# Edits to a helical minibinder against CheW

The starting design was a 67-residue minibinder that laid two helices and their connecting loop against the chemotaxis protein CheW from Clostridiaceae.

Target sequence: MSTAGIDDRKVVVFKIGNEEYATNIGQVERILEFQKITKIPDAPDYLKGVTNCLGRIVPVIDLKKRFGLSDTNVSEGSKIIIAKQDQGDIGLIVDTVSEVIDISDEMMTPPPEIIVGIVKKYIKGLINMDTRIIINLNLGRILSFGEREAIEEMIN

Starting binder sequence: NNDDDREFARAKTKVRTYAQLLRRRRAAAGNGSSLFNFSEEEERELRRMYREALAELRRLREARRAQ

Structure prediction before any mutation:
């Protein structure tokens, strides 16, 4: 499969508050309409709870808490993005999912390599489209192995 | 030509990206959980890289005008 596989040039664009984010389409398993999220007692602030995705229990992450984003109100039209991770799927609650776009090399610049820590871990680059700046995230890195393990123990 | 146009577009995008990162870093100052809370050292290096990107963009713009 020399050219087939995950299309690195296609991203799903979504909103959290007034900010636009994206992730490569290959990291998205499914997009759900808002549905009930069951809270877990004593969970970390970033863990909204769990939800049922086609019979499987999937942890749902509050990206606002995880990344210290603005505390704008979540709209009633919220969606849940089911994203792939090595240890299993996770859900991400977002305000809207607006489009899929093709990006070119000229549109996106990765963060400089001298920047380490949170930015390098979670941001693949910034996508520049005319007046829009869209933050391209690496959703596969949202939870560390240890964090996922701890969450799985809380669920079971 | 097409390669020159792409090079110029990449230079512009780099400048815009570094400027945006610096802007978001300033807005995140004091918020330890922010996605953009770089260290002071990282911010200084990013400012240096931004200045270099601006200088490169200026050189490319001047070279295109001289054609």

The first helix ran from target Glu106 across target Leu126 and Ile133. The loop set Leu35, Phe36 and Phe38 against hydrophobic target residues, and the second helix covered target Pro112, Ile114 and Ile115. All structures and effects on binding were computed, not measured. Each mutant was compared with the parent, the best design up to that point.

## Leucine in place of Arg16, isoleucine in place of Leu21, methionine in place of Leu35

Binder Arg16 had grazed target Asn128 and Asp130, Leu21 had rested on target Leu126, and Leu35 had lain against target Phe67 and nearby hydrophobic residues. Together the edits seemed to do nothing for predicted binding. In a shifted pose, Ile21 added target Pro112 and Ile133, and Met35 reached target Glu19, Tyr21 and Ile135. Lost contacts with target Glu106 may have offset these gains.

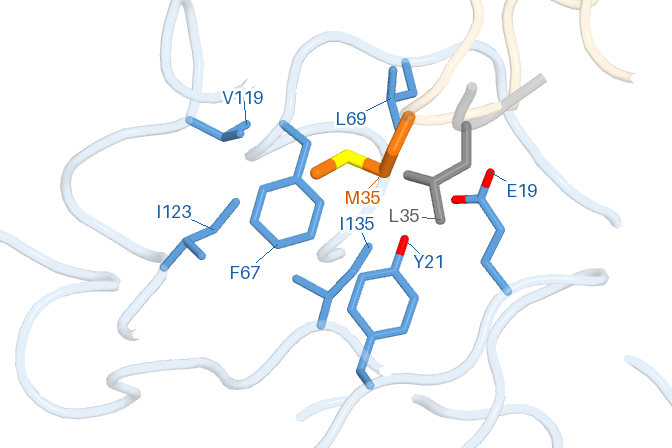
Methionine (orange) in place of Leu35 (gray), with target residues in blue, including Glu19, Tyr21 and Phe67. In every panel, a dashed line is a polar contact in that particular model; the discussion ignores those that don't recur across predictions.

## Leucine in place of Arg6

Binder Arg6 had formed a salt bridge with target Glu106. The predicted outcome was a loss of binding. Leucine still packed there but could not pair with the charge, and binder Arg10 lost its bridge too, possibly leaving the acid poorly partnered.

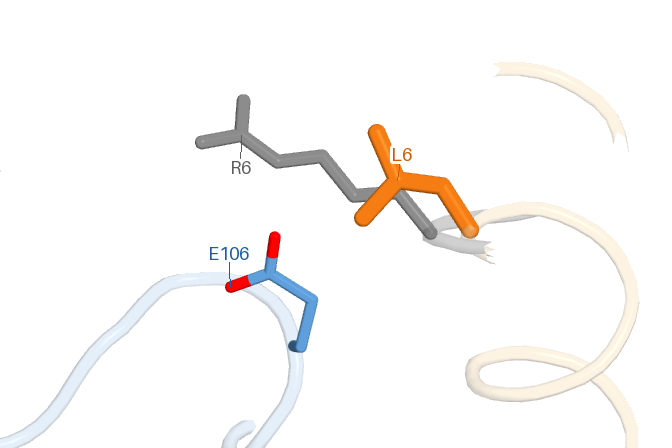
Leucine in place of Arg6, beside target Glu106.

## Asparagine in place of Gln20

Binder Gln20 had packed against target Leu126 and Ile133. For modelled binding, the result was no change. The shorter amide kept only Ile133, while binder Thr17 gained a hydrogen bond to target Thr109, perhaps compensating.

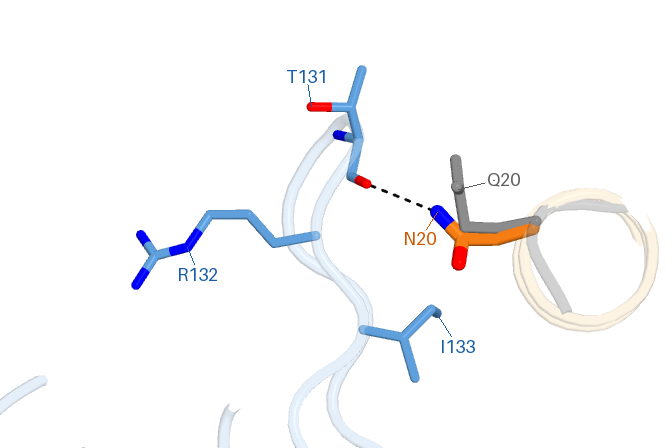
Asparagine in place of Gln20, near target Thr131, Arg132 and Ile133.

## Glutamate in place of Arg6

This edit reversed the charge that had paired with target Glu106. It appeared to leave predicted binding alone. Glu6 hardly met that residue, and the pose shifted, bringing binder Leu21 onto target Pro112 and Ile133. Both bridges to Glu106 vanished here too, so their loss alone could not explain the leucine result.

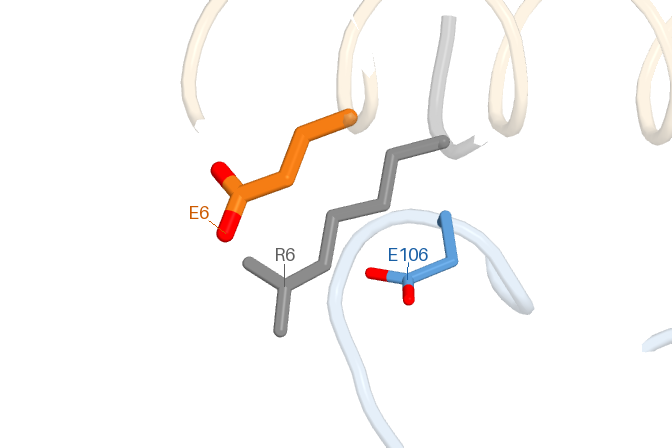
Glutamate in place of Arg6, beside target Glu106.

## Methionine in place of Tyr18

Binder Tyr18 had leaned on target Pro112. The computed outcome was no real change in binding. Methionine only brushed the proline, but binder Leu21 moved onto it as the pose shifted, suggesting that a neighbour could stand in for the ring.

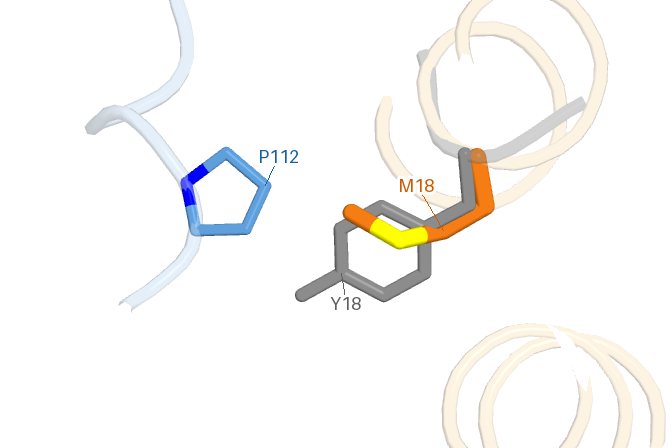
Methionine in place of Tyr18, beside target Pro112.

## Asparagine in place of Leu46

Binder Leu46 had covered target Pro112 and Ile115. Expected binding stayed about level. Asparagine met target Ile114 instead, and the repositioned binder gained hydrogen bonds to target Ser70, Thr109 and Thr131, which may have balanced the lost hydrophobic packing.

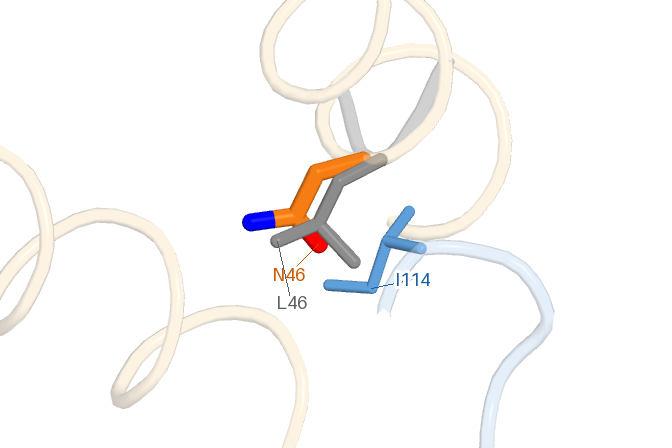
Asparagine in place of Leu46, beside target Ile114.

## Valine in place of Leu21

Binder Leu21 had sat on target Leu126. The edit seemed to help predicted binding, and this mutant became the parent. Valine scarcely reached Leu126, but the pose shifted: binder Thr17 hydrogen-bonded to target Thr109, and Gln20 to the backbone of target Asp130, while the Glu106 salt bridges disappeared. Reseating may have helped, though similar bonds had appeared earlier without benefit.

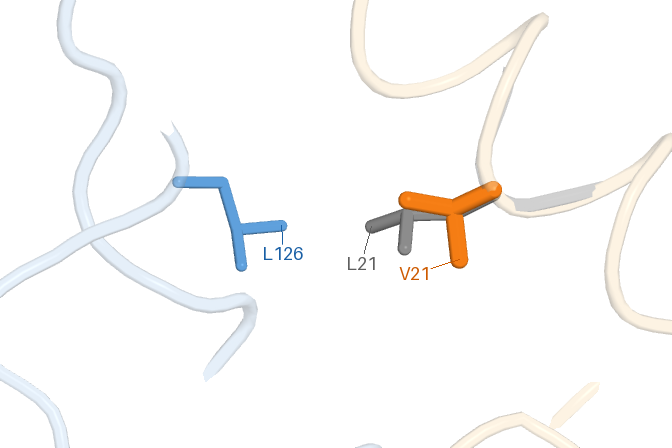
Valine in place of Leu21, beside target Leu126.

## Lysine in place of Arg24

In the new parent, binder Arg24 had skimmed target Thr131, Arg132 and Ile133. The predicted outcome was essentially unchanged binding. Lysine only grazed Ile133, but it preserved a long, positively charged side chain, which was perhaps enough.

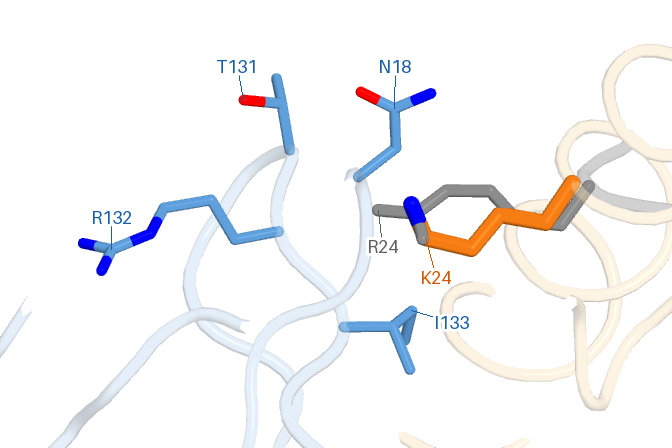
Lysine in place of Arg24, near target Asn18, Thr131, Arg132 and Ile133.

## Isoleucine in place of Gln20

Binder Gln20 had bonded to the backbone of target Asp130 and packed on target Thr131 and Ile133. Modelled binding declined. Isoleucine retained the packing but had no amide for the hydrogen bond, which probably mattered in this pose.

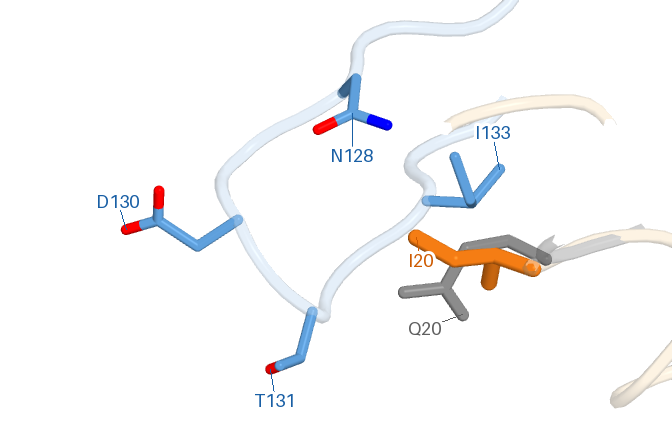
Isoleucine in place of Gln20, near target Asp130, Thr131 and Ile133.

## Glutamine in place of Arg16

Binder Arg16 had made only glancing contact with target Asn128. The edit seemed to make no difference to predicted binding. Glutamine's contact was just as faint, consistent with a peripheral position.

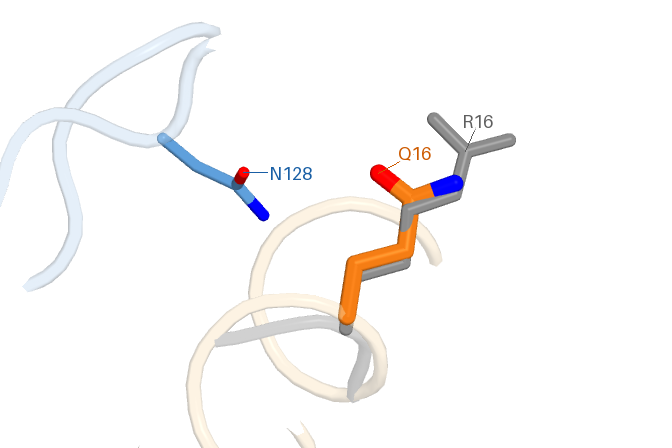
Glutamine in place of Arg16, beside target Asn128.

## Valine in place of Gln20

This edit again removed the amide that had bonded to target Asp130. The computed outcome was a large loss of binding. Valine kept target Ile133 but missed Thr131, and binder Lys14 left target Thr109. Losing packing as well as the bond may explain why it fared worse than isoleucine.

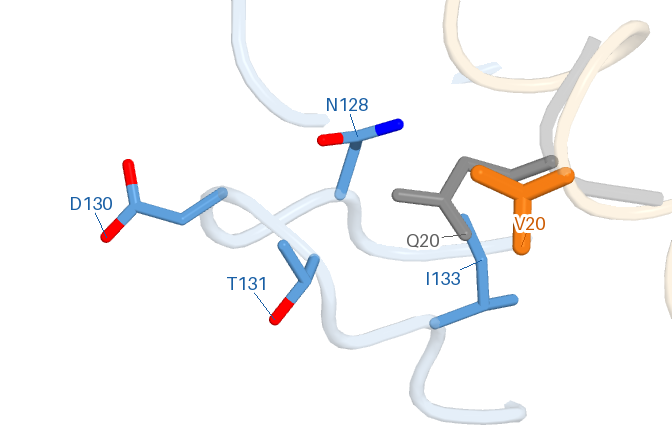
Valine in place of Gln20, near target Asp130, Thr131 and Ile133.

## Leucine in place of Phe36

Binder Phe36 had packed against target Glu19 and Ile135. Expected binding fell. Leucine made only weak contacts with target Leu126, Ile133 and Ile135, and the loop lost backbone hydrogen bonds to target Lys64 and Glu19. The broad ring had probably helped seat the loop.

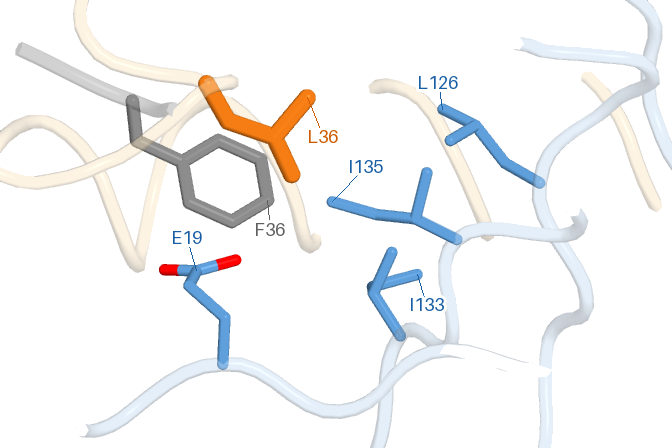
Leucine in place of Phe36, near target Glu19, Leu126, Ile133 and Ile135.

## Leucine in place of Arg24

Binder Arg24 had lain lightly along target Thr131, Arg132 and Ile133. The edit seemed to hurt predicted binding badly, and no reliable pose emerged. Lysine's tolerance suggested a need for length or charge, but arginine's sparse contacts did not explain so large an effect.

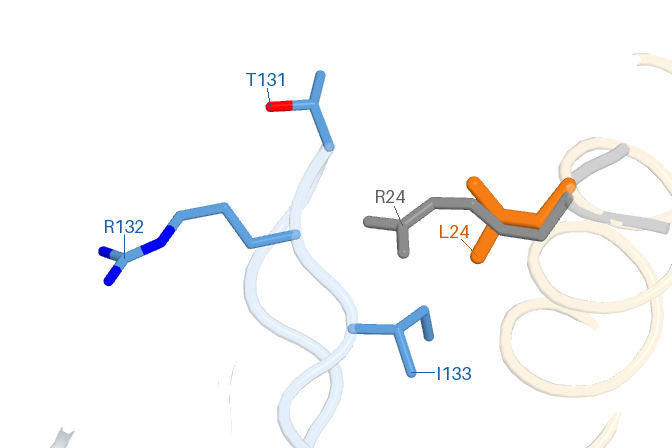
Leucine in place of Arg24, overlaid on the parent's pose near target Thr131, Arg132 and Ile133.

## Alanine in place of Arg10

Binder Arg10 had just reached target Asp105. The predicted outcome was weaker binding. Alanine held no consistent contact, and binder Thr13 stopped packing on target Glu106. A positive charge near these acids may have helped even without a salt bridge.

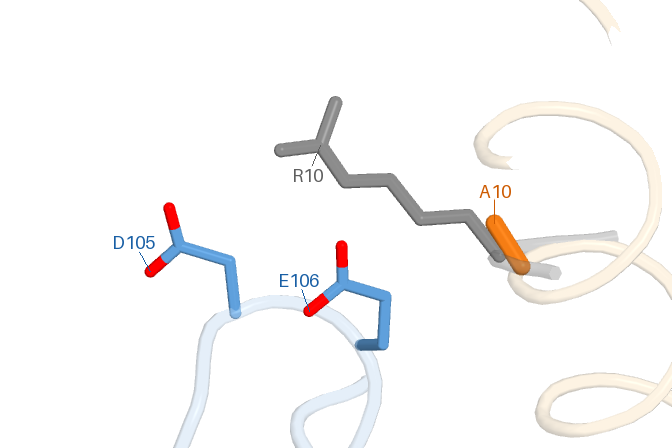
Alanine in place of Arg10, near target Asp105 and Glu106.

## Leucine in place of Gln20, lysine in place of Ser33, asparagine in place of Ser34

Binder Gln20, Ser33 and Ser34 had hydrogen-bonded to target Asp130, Lys64 and Glu19, respectively. Modelled binding declined steeply. All three bonds disappeared, although Leu20 still packed on target Thr131 and Ile133, and Lys33 bonded through its backbone to target Ser70. The disrupted polar network was a plausible cause, but no single edit could be blamed.

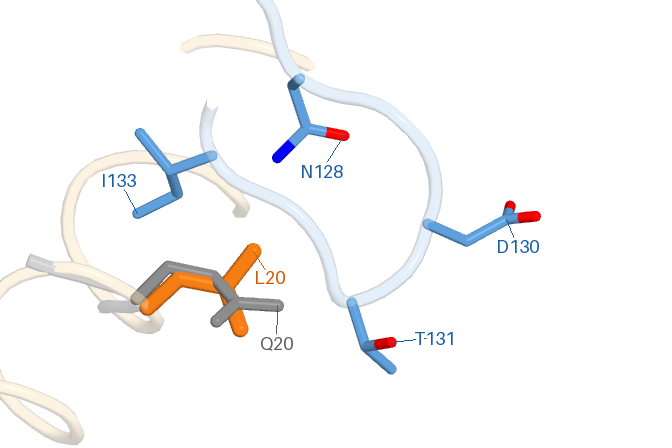
Leucine in place of Gln20, near target Asp130, Thr131 and Ile133.

## Tyrosine in place of Thr17, asparagine in place of Ser33, phenylalanine in place of Glu42

Binder Thr17 had hydrogen-bonded to target Thr109 and Asn128, Ser33 had bonded to target Lys64, and Glu42 had brushed target Ile114. The combination seemed to hurt predicted binding severely, leaving the pose uncertain. Tyrosine may have been too bulky for threonine's site, though that edit was not tested alone.

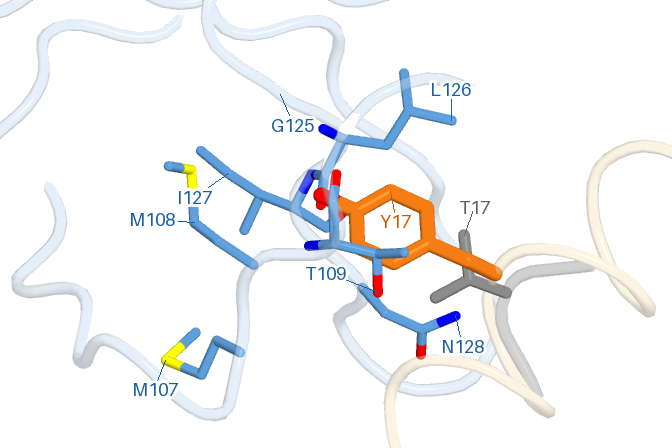
Tyrosine in place of Thr17, overlaid on the parent's pose near target Thr109, Leu126 and Asn128.

## Methionine in place of Val21

Binder Val21 had hardly touched target Leu126. The computed outcome was a gain in binding, and this mutant became the parent. In a shifted pose, methionine packed on target Pro111, Pro112 and Ile115, while binder Gln20 lost its bond to target Asp130. The flexible chain probably suited this hydrophobic patch, though valine's earlier gain showed that size alone was not the rule.

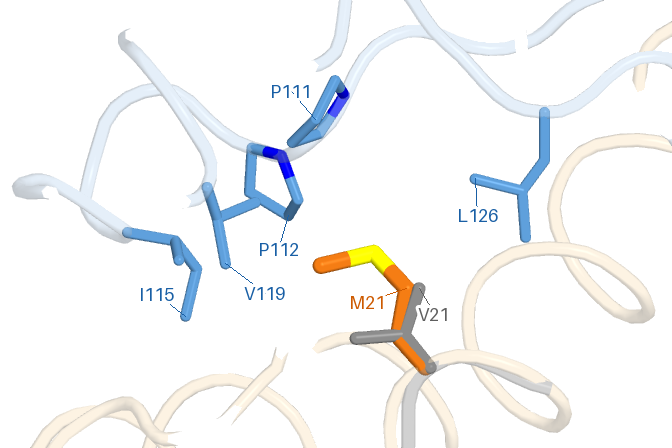
Methionine in place of Val21, near target Pro111, Pro112 and Ile115.

## Isoleucine in place of Gln20, isoleucine in place of Leu35, alanine in place of Glu42

Binder Gln20 had packed on target Ile133, Leu35 on target Phe67, Tyr122 and Ile123, and Glu42 on target Ile115, also bonding to the Val116 backbone. Expected binding improved, and all three edits were kept. The pose shifted again: Ile20 added target Thr131, Ile35 packed on target Glu19, Phe67 and Ile135, and Ala42 met target Ile114. Isoleucine at position 20 had hurt earlier, but this parent had no Asp130 bond to lose. That may explain the difference, although the edits could not be credited separately.

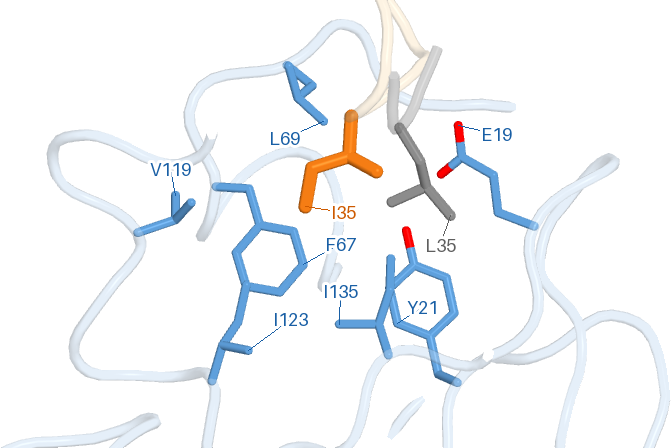
Isoleucine in place of Leu35, near target Glu19, Phe67 and Ile135.

## What the predictions favor against CheW

The best design carried Ile20, Met21, Ile35 and Ala42. It had a confidently modelled interface and was predicted to bind far better than the start.

Final binder sequence: NNDDDREFARAKTKVRTYAIMLRRRRAAAGNGSSIFNFSEEAERELRRMYREALAELRRLREARRAQ

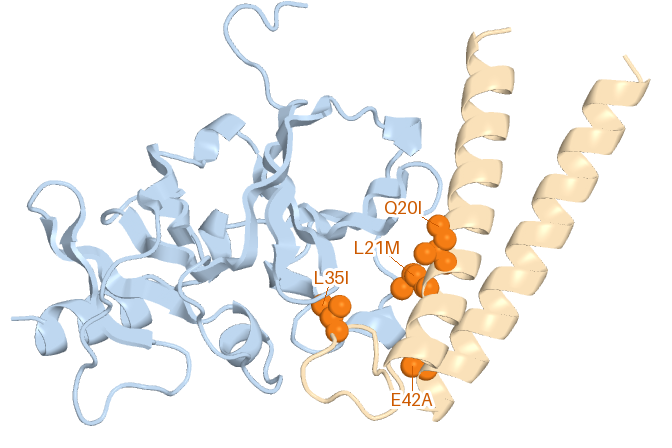
The final complex, with the target pale blue, the binder pale orange and the side chains that differ from the start as orange spheres.

The predictions favored hydrophobic cover for target Pro112, Ile115, Leu126 and Ile133. Methionine at binder position 21 was the best-supported choice, backed by Phe38, Leu46 and Met49. Position 20 depended on the pose: glutamine was preferred when it could reach the target Asp130 backbone, and isoleucine was accommodated alongside the later edits.

Polar contacts framed this packing, with binder Thr17 bonding to target Thr109, and the loop to target Glu19, Lys64 and Ser70. The models favored keeping that small hydroxyl side chain and the loop serines, with a hydrophobic residue at binder position 35, an aromatic ring at 36, arginine at 10, and arginine or lysine at 24. Binder positions 16 and 18 tolerated the replacements tried.

The single edits to avoid were leucine at binder positions 6, 24 or 36, alanine at 10, and valine at 20. Combinations that replaced several hydrogen-bonding residues at once were also strongly disfavored.